A minibinder along the strands of a GMP phosphodiesterase delta subunit domain

The surface this binder covered was made of two stretches of beta strand and the loop that joins them, with one more loop contributing from the side. It offered backbone groups for hydrogen bonding, a run of aromatic and aliphatic side chains, and a few charges. It belonged to a eukaryotic GMP phosphodiesterase delta subunit domain-containing protein, and the sequence used may be just one domain of it. All the structures and binding outcomes here came from computation, and none was measured.

The target sequence was: MGAGGKGDRSERHAGRESPPPQDMSRTVKEWTPEECLNLTSPADSYLCPLSANTFGIEFLEFRIREMEGAQRELYNVKKPDDAPSEPIVDIPPELEDQYRLIQYNFPSEFLKAKTIGTSLVFSVGNNEVPSFRMIERHYFKDRLLKSFDFTLGFCMPNSRNTWEVIYTLPELDPDLESEMIDSPFETRSDSYYFVGNKMVMHNKAEYAYSD

The starting design, a minibinder of 64 residues, was: MIIIRFRKKNDDGDTAINTMEFDPDLVKESIAELIQKILDELGKAIVVIYKDEDGKLVVEIIKD

Modelled complex:
């Protein structure tokens, strides 16, 4: 149930001037927070390009812990490596979406957690983020399981930010829980990040639960 | 480095804690201006200011 993934901005190099990828080939509407809150199923595609991240936001670490008992750590991932991932500019635009998708394999016991805490660490580039908001929606197939809407507020330029959230998870019907376990990667999440009303990042993830 | 931490609840009762660490020499606003900016968004809150063991200034803003 993460806000995982990262958005990077590629830099152009070498003084070779070609037109940037044309916006007209995508002709993408600009999605608002309210429109994303009304989606009843996973978005069909990514709703913003990686280049929409004009604030240099970089996700550095994501952790999940159970909040009951000893607050056992259930998941911890740090930035995949010390170097940036391959520049997105090297990926053909029609294949960009395939490289952005994240698939998680979790122990099935995650489905039984009642309250979890998450910690997302991110850095901000050289410009202040006036208002940072995350909307995250979780689905099984086309059924909305949970919707989250959090506004972090402003982020200072060149800051390191830790965003901790304590969630109460819905109690799953045992039949639904079993179906989710039997249907790997049909549990999906969309995480939409906004500065003001402008989407700057969109992460999609798929989840498998097994022993 | 200065740490600003604030906590708020959403309408569902879920709690978020935001911890921002930044270098005050890289920003134009004073600490007072930053606290006011947060309070303008959060409304009435408790503000606690102290130095941690490393000598960093910590500002905690708590809204209930």

In the starting model, the binder's second strand ran alongside the target, with T15, I17, T19 and E21 making backbone hydrogen bonds to target I166, E164, T162 and R160. The binder's first strand reached target T151 and L152, and its helix lay against target F154 and M156. A script chose the mutations, applying each set to the best design so far.

The first mutant was D14→E/T15→L/K37→E. Binder D14 had rested on target F150 and hydrogen-bonded to the backbone of T168, T15 had touched and paired with target I166, and K37 had lain on target F154 with a salt bridge to E128. Predicted binding moved upward, and this became the best design so far. E14 kept the old contacts, reached target F148 and formed a salt bridge with K146, while L15 kept the backbone pairing. E37 still touched F154 but put a negative charge beside E128. The longer reach of glutamate at 14 may have helped, though this mutant alone could not apportion the credit.

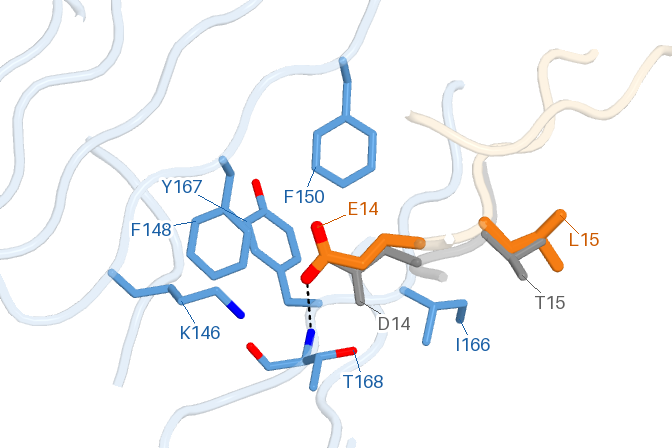
D14→E and T15→L near target K146, F148, F150 and I166, with old side chains in gray, new ones in orange and target residues in blue. Here and below, any dashes link polar atoms that lie close in one sampled model; only those that persist from model to model count as bonds in the text.

Next came R5→E/E14→D/M20→L. Binder R5 had only grazed target E164, E14 had held the salt bridge to K146, and M20 had nestled among target F154, C155, M156, S159 and N161. The computed comparison favored the best design so far by a wide margin. The mutant could not be placed on the target with confidence, so there were no new contacts to read. An acid near E164, a shorter reach toward K146 and the loss of methionine were all possible causes.

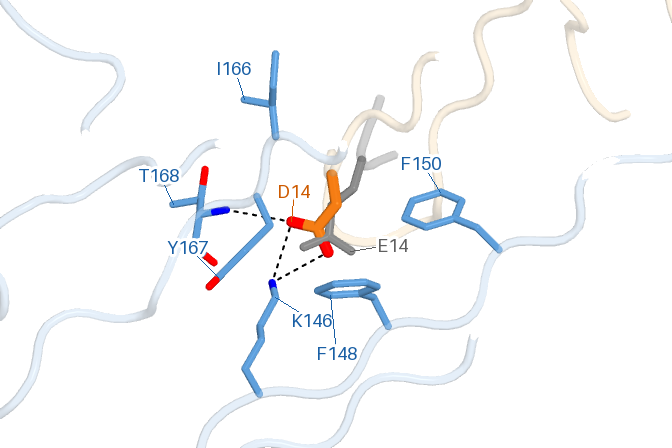
E14→D, with target K146, F148, F150, I166, Y167 and T168.

I17→K changed a binder residue whose contact had been a backbone hydrogen bond to target E164. Predicted affinity turned out much lower. The lysine kept that bond and leaned against E164, but formed no salt bridge, and binder M20 and I38 both lost touch with target F154. Isoleucine favors strand geometry, so removing it may have disturbed how the binder sat, even at a distance.

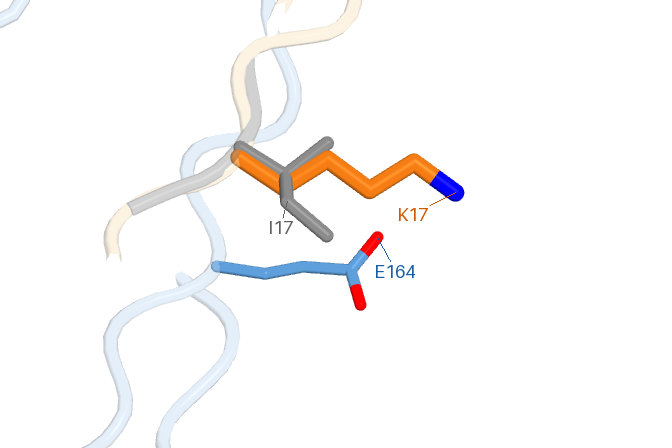
I17→K beside target E164.

E21→R reversed a charge where the binder's backbone paired with target R160. Modelled binding moved in no clear direction, and E21 stayed. The backbone bond survived. Binder I4 and E41 gained contact with target F154, while K8 lost its bond to target T151, V27 left target M156, and E29 no longer sat near the like charge of target E128. These shifts may have roughly cancelled.

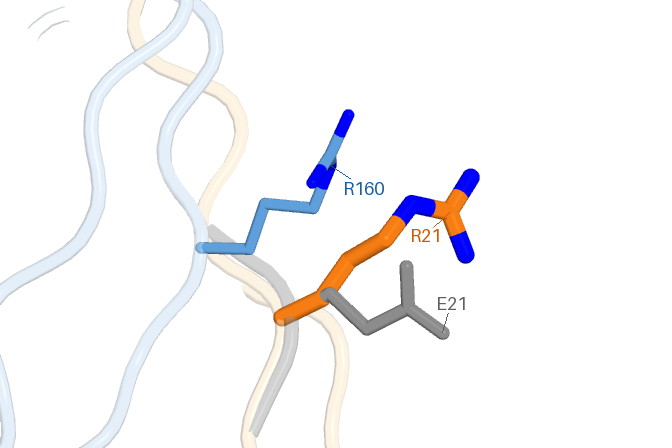
E21→R beside target R160.

E37→K restored the original residue on the binder's helix, where the glutamate had been touching target F154 close to E128. Here the predicted advantage went to the mutant, which became the best design so far. The lysine kept the F154 contact and recovered the salt bridge with E128, most likely gaining by turning repulsion into attraction. It followed that the first mutant's gain had probably come from position 14, position 15 or both, in spite of the change at 37.

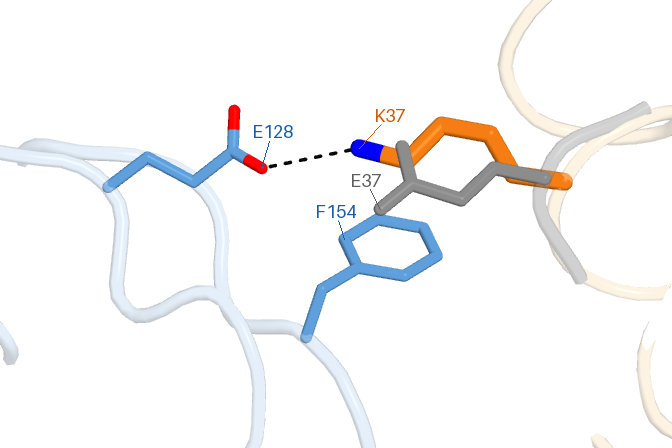
E37→K, with target E128 and F154.

N18→V lay in the middle of the binder's second strand, where the asparagine had been touching target L152. Affinity was predicted to be higher, and the valine was carried forward. It met target F150, L152 and W163 together. Around it, binder K8 gained target F150, M20 gained L152, and E41 bonded to the backbone of G153, although E14, M20 and V27 let go of target F150, C155 and P157, respectively. A nonpolar, strand-favoring side chain plausibly suited this greasy patch better than an amide, which is costly to take out of water.

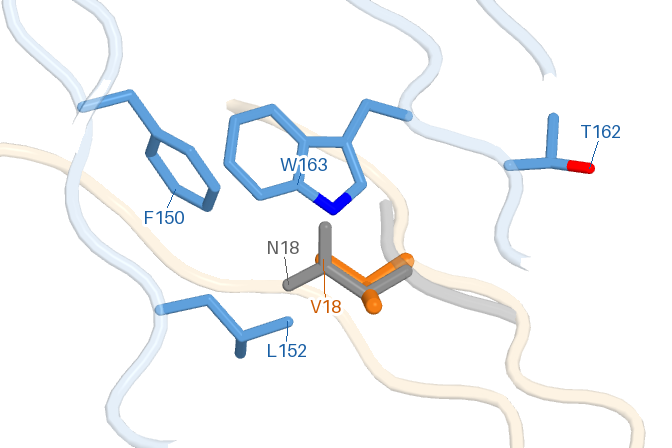
N18→V among target F150, L152, T162 and W163.

M20→L was then tested alone, at a binder position that now spanned target L152, F154 and M156. Predicted binding went down, and the methionine stayed. Leucine retained only M156. The two side chains are similarly hydrophobic, so the likely difference was shape: methionine's long, flexible chain could extend where branched leucine could not.

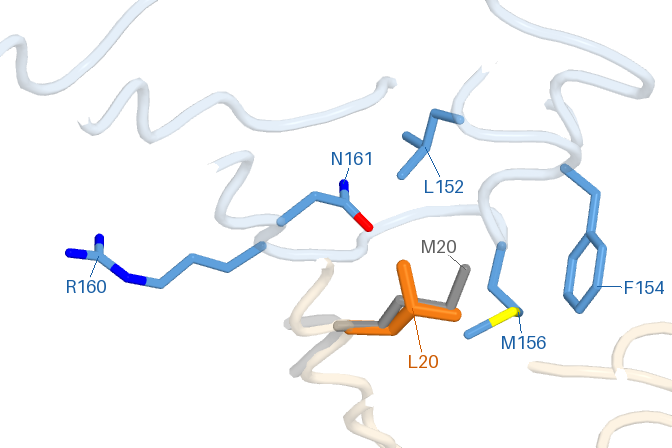
M20→L, with target L152, F154, M156, R160 and N161.

V47→I was in the binder's third strand, where the valine had no lasting contact with the target. The computed comparison was a tie, and V47 was kept. Isoleucine made no lasting contact either, as one might expect of a conservative change away from the interface.

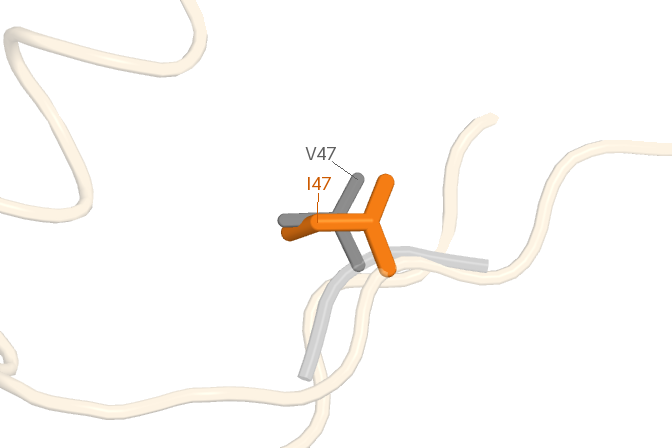
V47→I, with no target residue near enough to be drawn.

E21→T returned to the binder residue paired with the backbone of target R160. Predicted affinity came out lower, and the mutation was dropped. The pairing held, and binder K8 gained a bond to the backbone of target L152 while E14 regained target F150. However, binder F6 lost L152, and K8 and V18 both lost F150. That looser hydrophobic packing may have been the cost, though the local contacts did not show why threonine should cause it.

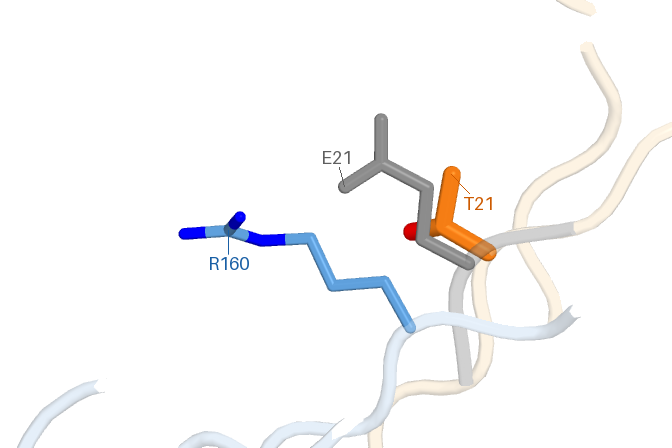
E21→T beside target R160.

E41→W put a large ring on the binder's helix, where the glutamate had hydrogen-bonded to the backbone of target G153. The predicted direction was downward, so E41 remained. Tryptophan lay across target T151, L152 and G153, and binder E14 regained target F150. But the G153 bond was gone, binder F6 lost L152, and K8 lost both F150 and its bond to T151. The ring seemed to gain its own contacts by crowding out those of the first strand.

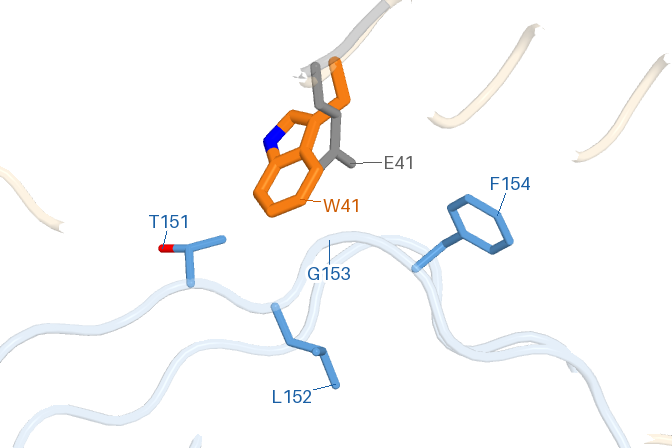
E41→W, with target T151, L152, G153 and F154.

E21→K placed another side chain on the backbone that paired with target R160. The prediction strongly favored the best design so far. The backbone bond again persisted, but binder F6 lost target L152, and V18 lost target F150 and W163. It was tempting to blame repulsion from R160, yet arginine, also positive, had been tolerated here, albeit before V18 arrived. Charge alone therefore did not explain the result.

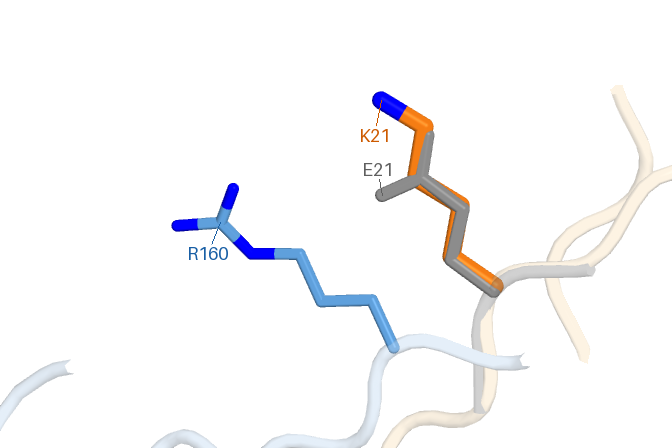
E21→K beside target R160.

K8→L altered the binder's first strand, where the lysine had lain against target F150 and hydrogen-bonded to the backbone of T151. Expected affinity was much lower, and the lysine stayed. Leucine kept F150 but had no way to make that side-chain bond. Binder M20 shifted from target L152 toward C155, S159 and N161, V18 lost F150, and L26 lost target N158. Lysine apparently did two jobs, with its carbon chain covering the ring and its amine anchoring the strand.

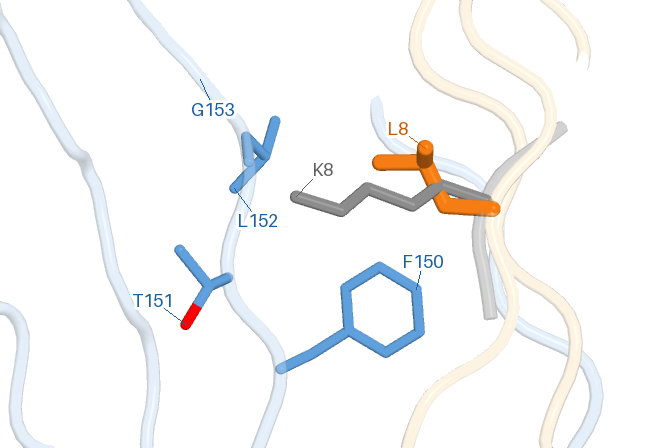
K8→L, with target F150, T151, L152 and G153.

E21→D/F22→M/L26→T changed the end of the binder's second strand and the following loop. E21 had paired with target R160, F22 had rested on target M156 and S159, and L26 had touched target N158. Modelled binding fell steeply, and none of these was kept. D21 held the pairing and leaned on R160, M22 retained only M156, and T26 made no stable contact. Binder F6 and M20 also lost target L152, and V18 lost F150. Thinner cover over the target's loop may have contributed, but no single mutation could be blamed.

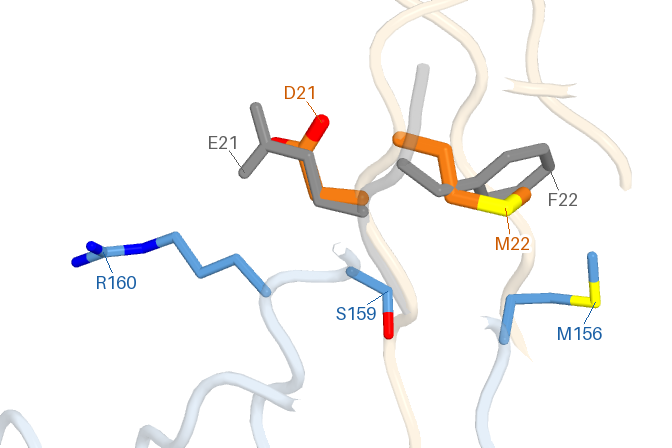
F22→M and E21→D, with target M156, S159 and R160.

E14→V/L15→I/F22→H changed both ends of that strand. Binder E14 had bridged to target K146 and touched F148, L15 by now only brushed target E164, V165 and I166, and F22 had covered target M156 and S159. The best design so far kept a large predicted advantage. V14 touched target F148 and Y167 without a salt bridge, I15 paired with the backbone of I166, and H22 had no lasting contact. Between them, binder V18 lost target F150, and M20 lost L152 and F154. Giving up a hold at each end may have loosened the middle.

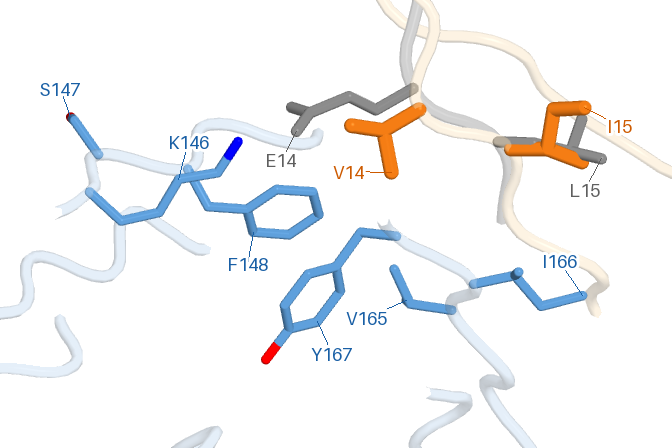
E14→V and L15→I, with target K146, S147, F148, V165, I166 and Y167.

F6→V shrank a residue of the binder's first strand that had rested on target L152. Predicted affinity turned out far lower, so F6 was retained. Valine no longer reached the target. Binder N10 lost its bond to the backbone of target D149, V18 lost F150, and M20 lost L152. The phenyl ring probably supported the neighboring side chains as well as making its own contact.

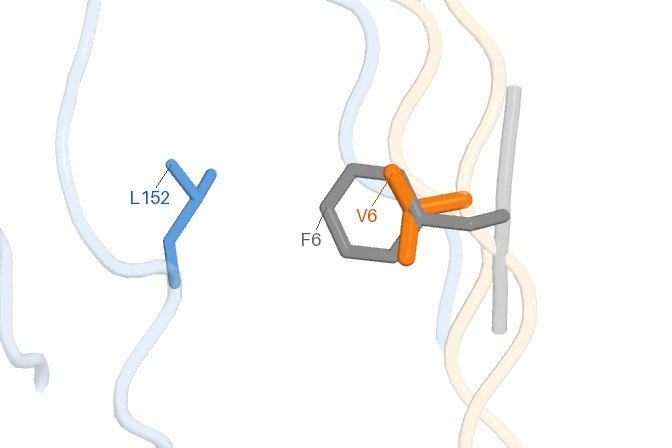
F6→V beside target L152.

E14→A/T19→I/E21→Q involved binder E14, with its salt bridge to target K146 and contact with F148, and T19 and E21, which paired with target T162 and R160. Computed binding declined, and the set was discarded. A14 only skimmed its surroundings. I19 and Q21 kept their backbone bonds, I19 also touched T162, and binder K8 gained a bond to the backbone of target L152. Meanwhile binder F6 lost L152, and V18 lost F150 and W163. The missing salt bridge was one suspect, but similar packing losses had followed changes at 21 alone.

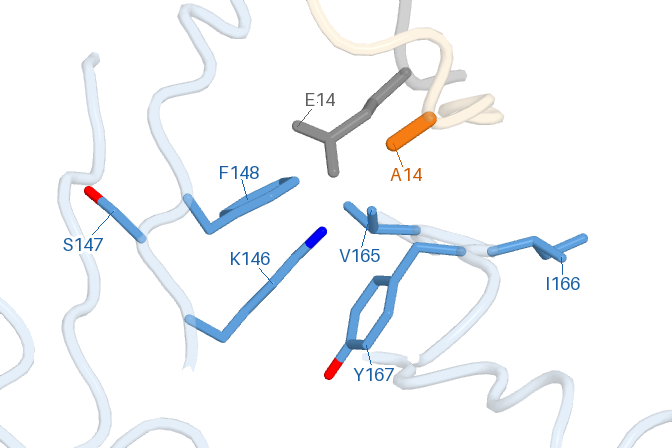
E14→A, with target K146, S147, F148, V165, I166 and Y167.

A16→M enlarged a small binder residue that had touched target F150. The prediction was a draw, and the alanine stayed. Methionine reached target F148, F150, W163 and V165, so there was room for it. The contacts did not explain the lack of gain, though immobilizing a flexible side chain may have offset the extra burial.

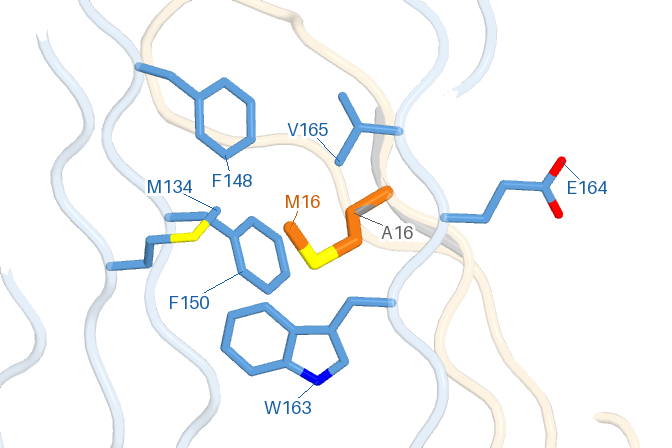
A16→M among target M134, F148, F150, W163, E164 and V165.

The best design overall was thus the one reached with N18→V. It differed from the start by D14→E/T15→L/N18→V, with K37 restored. It was predicted to bind far better than the starting design, and its interface was modelled with confidence.

Its sequence was: MIIIRFRKKNDDGELAIVTMEFDPDLVKESIAELIQKILDELGKAIVVIYKDEDGKLVVEIIKD

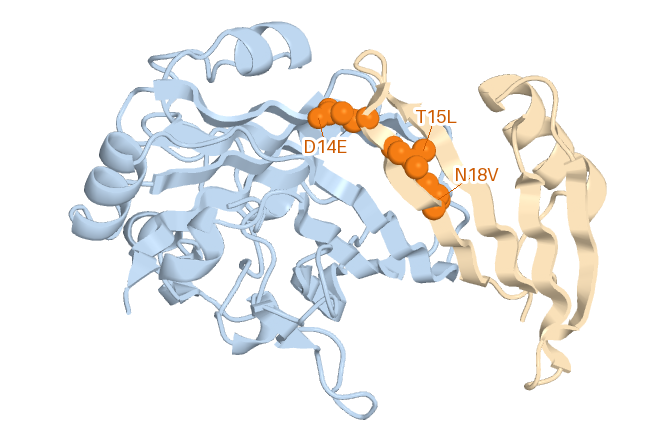
The final complex, with the target in pale blue, the binder in pale orange and the side chains that differ from the start as orange spheres.

So what did this target want? The predictions favored a binder strand whose backbone at 17, 19 and 21 paired with target E164, T162 and R160, backed by well-fitted hydrophobic side chains over target F150, L152, F154, M156 and W163. That meant a small branched valine at binder position 18, a flexible methionine at 20 and a large ring at 6, with F22, L34 and I38 covering the target's loop. Alanine was enough at 16.

Around that patch, the predictions favored lysine at binder position 8 for the backbone of target T151, lysine at 37 for target E128, and glutamate at 41 for the backbone of target G153. Glutamate at 14, facing target K146, also looked useful, although it was never tested alone. They disfavored an acid at 37, bulky tryptophan at 41, leucine at 8 or 20, and valine at 6. They also disfavored lysine in place of I17 and most replacements of E21, even though those residues bonded to the target through their backbones. Added contacts counted for little in these models when the packing against target F150, L152 and F154 came loose.